# Fitting a helical minibinder to a Gp49-like protein

An aspartate on a helix of the target, flanked by nonpolar and positively charged side chains, offered the binder a salt bridge in the middle of its site. The target was a phage-derived, Gp49-like protein from Pseudomonadota, possibly one domain of it, and the binder had 70 residues. All structures and outcomes here came from computational prediction, and none from a laboratory test.

Target sequence: MASHALQASLRAYRGDRPAGPAADVPFIRFAHHPYKILYNSANLPPKPVVFVGSALDALRGFPLPARREAGHQIDQVQRGLAPDDWKPMRTVGPGVREIRLRDASGAFRIIYVATFADAIYVLHCFRKQSARTCKADIELATRRYRALTIERKR

Starting binder: MTKAEWIKAEMKAARTRFLLFFETPDEPIAFLRRKKEELIREYPELREVIEESAREIEEDFLEVKRRLSR

Folding the sequences together gives this model.
Amino acid sequence: MASHALQASLRAYRGDRPAGPAADVPFIRFAHHPYKILYNSANLPPKPVVFVGSALDALRGFPLPARREAGHQIDQVQRGLAPDDWKPMRTVGPGVREIRLRDASGAFRIIYVATFADAIYVLHCFRKQSARTCKADIELATRRYRALTIERKR
Amino acid sequence: MTKAEWIKAEMKAARTRFLLFFETPDEPIAFLRRKKEELIREYPELREVIEESAREIEEDFLEVKRRLSR
């Protein structure tokens, strides 16, 4: 059933969203050339993503529509744009942000930092359930941020 | 930045989108192979770089698949 899932996913990427000056080229749909961005030596390339610890596993645990929307929002961050809906997470660390996703099944969160030159670091991904649950999630992201900054100082 | 460095960065960035898009880790391999062929047609002078980058991404997909399968 891979072709059906691929086709459905390609149609899902037909939504248009305006972006900054680097996006004067029309947003490329997934139908045929979802990543056809013409080479321009003046444009900065997108950053890669590093998933800290089990963050990728957590993100793949999101329901498929939320996971695909997460991919879209992370792609914007990789290209130097802000996500559509986010807030700063200064308690986790400087430059840390939380992407806010809404889905029919619930509210989802992605805590990340993009101020390092080499990559976007996804620290933790979770479904928002309760204040106590969010507290544990924030604490995990904080530990991962601190470990990340210690490792980078070497 | 060179075209080779640019195409490597674009492919590496796209990896995340592929890992999140498909229901199972098996599906992105076929899609990656089609994208590889498209990129080689568009940038034939970068064939070797595109092939190596695609191989690295495919290895990543296989590792994700193994981890999810235990």

The aspartate, target D75, paired with R17 in the binder's first helix. That helix ran past target Y39, P45 and P46 toward R60, R67 and R68. Each mutant was made from the best design so far, called the template, and compared with it. Replacements always refer to the binder.

## Mutant 1

The first replacements were L20→Y/F31→Y/K35→R. L20, late in the first helix, lay against target L59, R67 and G71. In the second helix, F31 had no stable contact and K35 grazed target H32 and Y35.

The mutant scored far below the template, and no reliable complex was predicted. Tyrosine may have been too bulky for the leucine's niche, although the other replacements could have contributed.

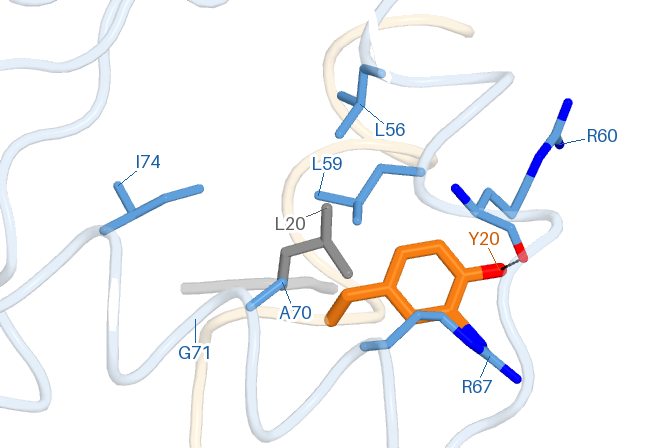
L20→Y near target L59, R67 and G71, with the old side chain gray, the new one orange and target residues blue. In every panel, a dashed line is a polar contact in that particular model; the description keeps to bonds found in a majority of the models.

## Mutant 2

A9→E/A13→G altered two first-helix alanines. A9 rested on target P45, while A13 touched P46 and hydrogen-bonded through its backbone to Q78.

By the score this was far inferior, with no dependable binding mode. A charge beside a proline ring and a helix-loosening glycine were both plausible causes.

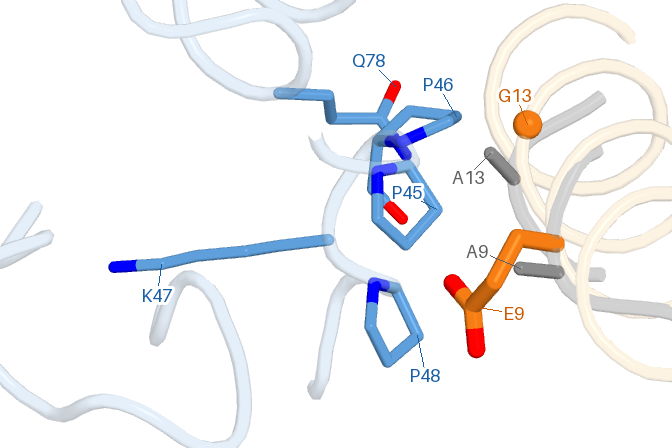
A9→E/A13→G laid onto the template's pose, near target P45, P46 and Q78.

## Mutant 3

In K3→R/F22→L/E27→A, the original K3 leaned on target Y39, and the loop residue F22 made a backbone hydrogen bond to target R67. E27, in the second helix, had no regular partner.

The score fell far below the template's, and the binder could not be placed with confidence. The old contacts did not reveal which replacement mattered.

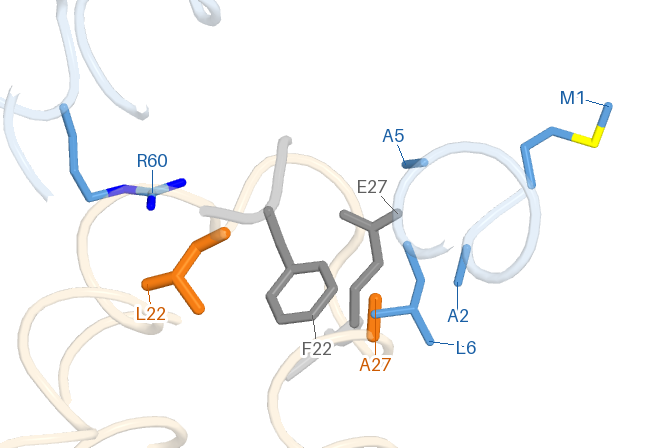
F22→L/E27→A laid onto the template's pose, near target A5, L6 and R60.

## Mutant 4

Next came T2→S/K12→R/F21→E. T2, near the N-terminus, brushed target Y39, and K12 in the first helix touched P48. F21, at that helix's end, lay against target R68 and formed a backbone hydrogen bond to it.

This mutant scored below the template. The binder shifted, R12 only skimmed target P48, and E21 still met R68 but without the hydrogen bond. Binder R67 also lost its salt bridge to target D57. The arginine's long side chain may have been better served by a ring than by an opposite charge.

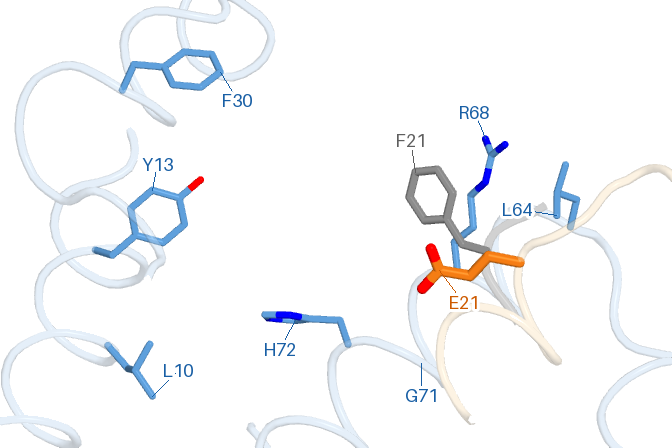
F21→E among target Y13, L64 and R68.

## Mutant 5

E23→L/E42→R removed two acids. E23, in the loop after the first helix, touched target L64 and hydrogen-bonded to R60 through its backbone. E42, in the second helix, made no lasting contact.

The result was far inferior by the score, and no credible pose emerged. Making the binder more positive may have suited this arginine-rich surface poorly.

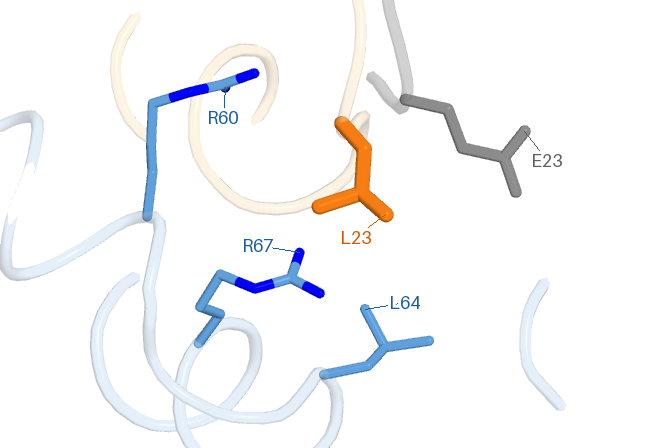
E23→L near target R60, L64 and R67.

## Mutant 6

P25→V/A30→E changed two second-helix residues, neither in consistent contact with the target.

The mutant scored above the template and took its place. V25 grazed target R60, E30 reached A2, and binder E27 now settled on target L6. Binder R17 also came near the like charge of target R29. The likely benefit was that the second helix began to engage the target's N-terminal segment.

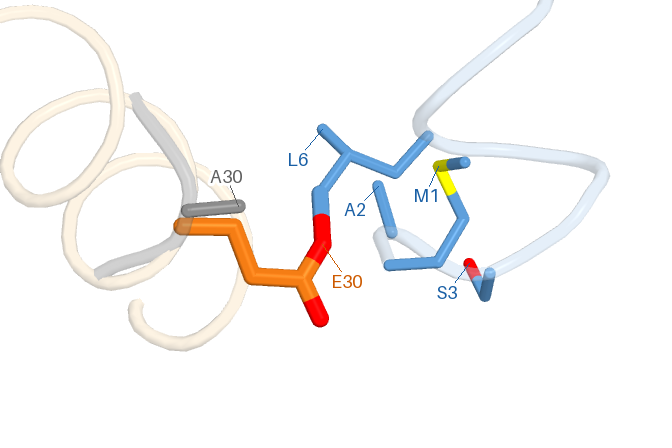
A30→E near target A2, S3 and L6, with the old binder laid onto the new pose.

## Mutant 7

T2→S/L32→M involved T2, still at the fringe of target Y39, and L32, which met target F27 from the second helix.

By the score, the template remained superior. S2 behaved like the threonine, but M32 had no steady partner, and binder K12 left target P48. A flexible methionine perhaps held the aromatic ring less well than a branched leucine.

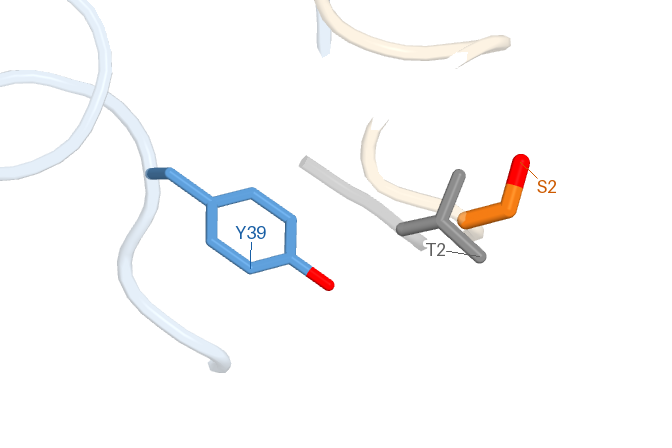
T2→S beside target Y39.

## Mutant 8

F21→E/E38→A revisited F21, which now lay among target Y13, V25 and R68 and retained its backbone bond to R68. E38, in the second helix, had no persistent contact.

The pair scored below the template. A38 found no partner, and E21 kept only its packing on target R68. As the binder moved, its L20 left target G71 and its E27 left L6. Glutamate probably could not cover the nonpolar surface that the ring had.

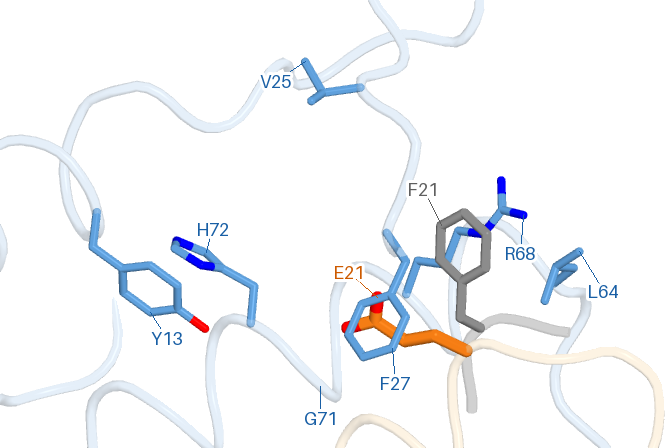
F21→E among target Y13, V25 and R68.

## Mutant 9

Both sites of K3→G/T16→I were in the first helix. K3 lay against target Y39 with a backbone hydrogen bond to it, and T16 covered the strand residues V49 and F51.

This design was far inferior by the score. I16 kept the same partners, but G3 lost hold of the target, the pose changed, and binder A13 lost its bond to target Q78. Glycine may have frayed the helix, or isoleucine may have pushed it outward.

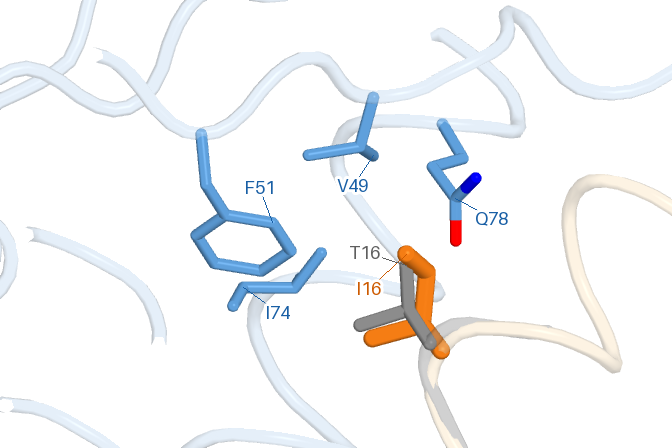
T16→I against target V49 and F51.

## Mutant 10

In F22→Y/L68→M, the loop's F22 had been resting on target L10. L68, in the third helix, just reached target D57 and R60.

The score came in below the template's. Y22 made a backbone bond to target R67 but no longer packed on L10, and M68 only brushed R60. The binder shifted, parting its E27 from target L6. The added hydroxyl may have been awkward beside a leucine.

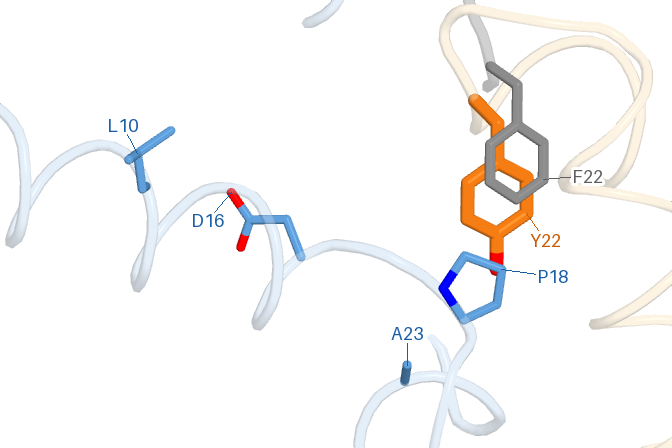
F22→Y near target L10, P18 and A23.

## Mutant 11

E27→L/R34→E returned to the second helix, where E27 touched target L6 and R34 had no stable partner.

Superior by the score, this mutant became the template. L27 covered both target A5 and L6, E34 reached A2, and binder R17 no longer sat close to target R29. Leucine probably matched the nonpolar patch better than glutamate had, though the two replacements were not tested separately.

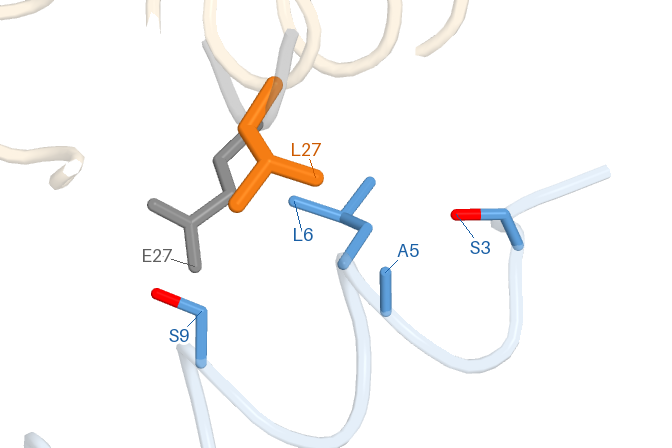
E27→L beside target A5, L6 and S9.

## Mutant 12

W6→R/I7→L changed neighbors in the first helix. W6 lay on target L38 and Y39, whereas I7 made no regular contact.

The mutant scored far below the template. R6 kept target L38 and bonded to the backbone of N43, while L7 skimmed L38. Binder M1 and K3, however, lost their backbone bonds to target Y39. The broad tryptophan ring may have been steadying that end of the helix.

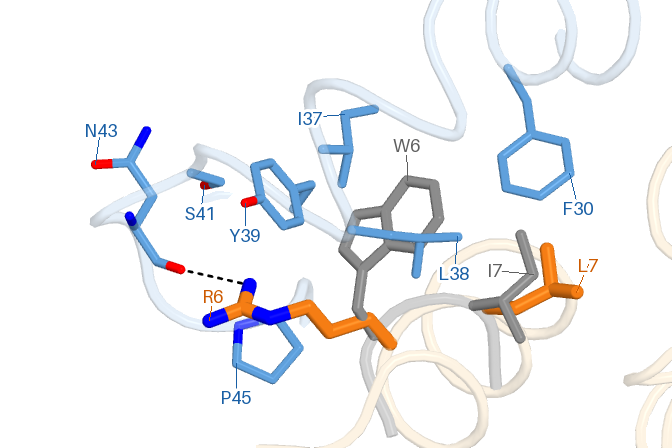
W6→R/I7→L near target L38, Y39 and N43.

## Mutant 13

W6→R/F21→E replaced two aromatics: W6, on target L38 and Y39, and F21, on target L10, Y13 and R68.

By the score it was far inferior. R6 spread over target I37, L38, N43 and P45, and E21 hydrogen-bonded to Y13. Yet E21 lacked the contact with L10 and the backbone bond to R68, and the binder's N-terminal bonds to Y39 vanished again. New polar contacts apparently did not make up for the rings.

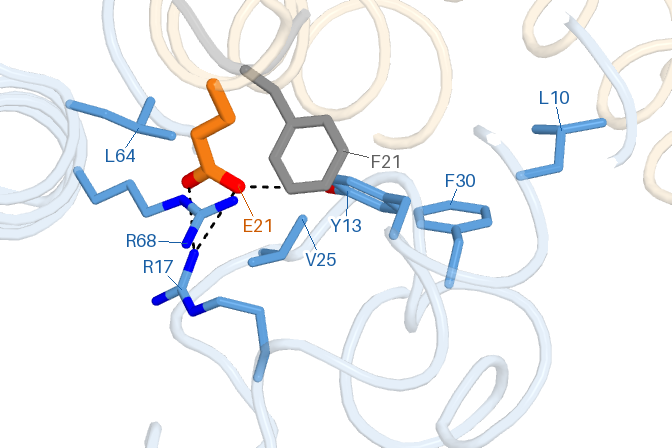
F21→E among target L10, Y13 and R68.

## Mutant 14

Before E23→L/E34→Q, the loop's E23 made a backbone bond to target R60, and E34 touched target A2.

The mutant scored far below the template and gave no trustworthy pose. As in mutant 5, the binder had lost negative charge, which may have weakened its predicted attraction to the basic site.

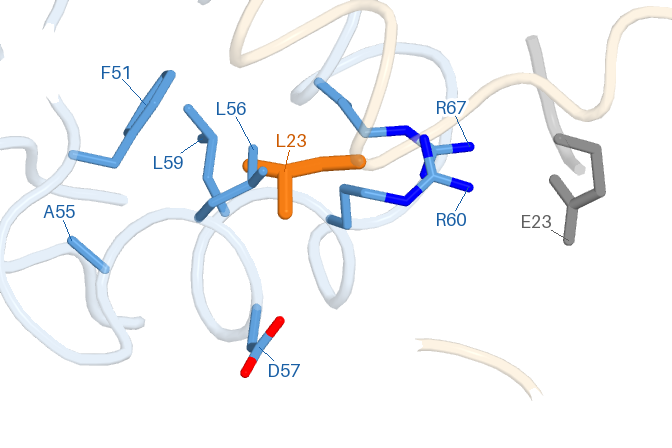
E23→L laid onto the template's pose, near target D57, R60 and R67.

## Mutant 15

E23→S/R67→F put a small polar residue at the loop position bonded to target R60. It also replaced the third-helix arginine that formed a salt bridge with target D57.

The template was far superior by the score, and the mutant's placement was uncertain. Phenylalanine could not keep that bridge. Serine, like leucine, lacked the charge of E23, but neither was tried alone.

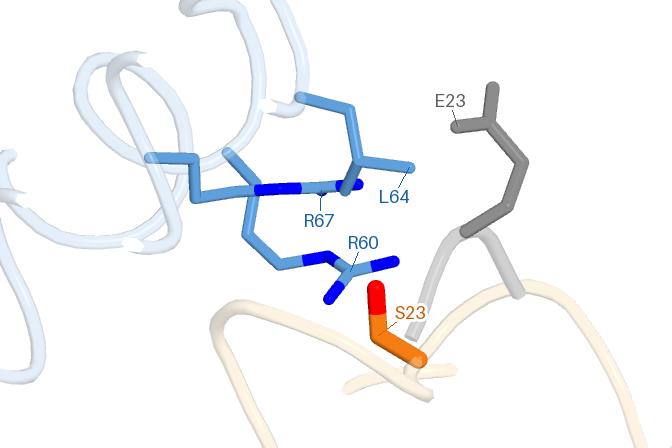
E23→S laid onto the template's pose, near target R60, L64 and R67.

## Mutant 16

K12→R/A14→S/F21→E lay wholly in the first helix. K12 touched target P48, A14 touched F27, and F21 contacted L10, Y13 and R68.

The score dropped far below the template's. R12 stayed on target P48, S14 lost F27, and E21 met P26 and R68 without the backbone bond. Binder T16 also left target V49. Loss of the ring was again a likely cause, since every mutant carrying E21 had been inferior.

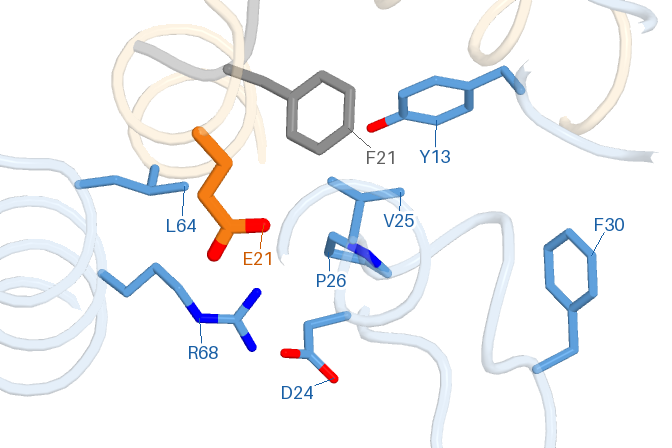
F21→E among target Y13, P26 and R68.

## Mutant 17

K12→R/A14→S/F18→I repeated the replacements facing target P48 and F27, this time with one at F18, another first-helix residue lying on target F27.

This mutant scored above the template and was carried forward. R12 and S14 behaved as before, while I18 spanned target P26 and F27. Binder R17 gained a hydrogen bond to target H72, despite nearing R29 again, and binder K3 moved from target Y39 to Y35. The contrast with mutant 16 pointed to keeping F21, introducing I18, or both. The more compact isoleucine perhaps let the helix settle more closely.

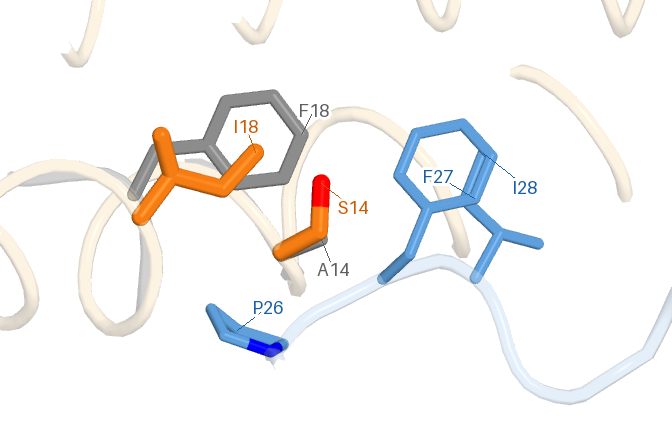
F18→I/A14→S beside target P26, F27 and I28.

## The resulting design

Mutant 17 was the best overall, carrying K12→R/A14→S/F18→I/P25→V/E27→L/A30→E/R34→E. It scored far above the starting binder, and its interface was predicted with confidence.

Final binder: MTKAEWIKAEMRASRTRILLFFETVDLPIEFLREKKEELIREYPELREVIEESAREIEEDFLEVKRRLSR

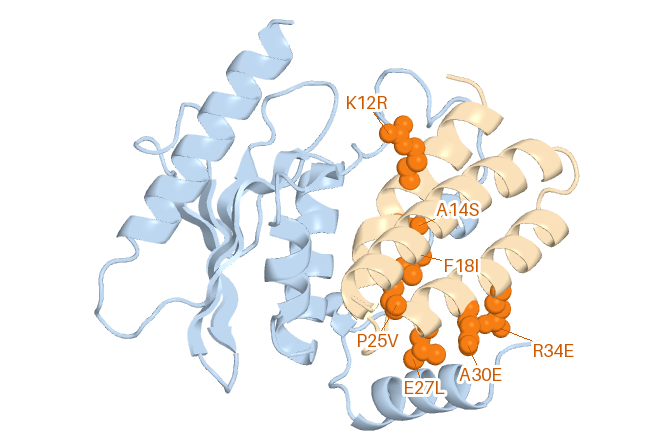
The whole final complex, with the target pale blue, the binder pale orange and side chains that differ from the start as orange spheres.

## What the target wanted

The predictions favored a first helix with alanines at 9 and 13 beside the target's prolines, threonine at 16 over target V49 and F51, and nonpolar I18 and L20. Phenylalanine was favored at 21, against target Y13 and R68, and at 22, against L6 and L10, as was tryptophan at 6. The second helix extended the interface, with leucine at 27 on target A5 and L6 and glutamates at 30 and 34 near the target's N-terminus.

Salt bridges, all retained from the start, joined binder E10, R17 and R67 to target R79, D75 and D57, respectively. The predictions also favored keeping glutamate at 23, near the target's arginines.

They disfavored mutants with charged residues in place of W6 or F21, glycine in the first helix, tyrosine at 20 or 22, or loss of E23. Because replacements always came in groups, these preferences were inferences, best supported at the repeatedly tested positions 6, 21 and 23.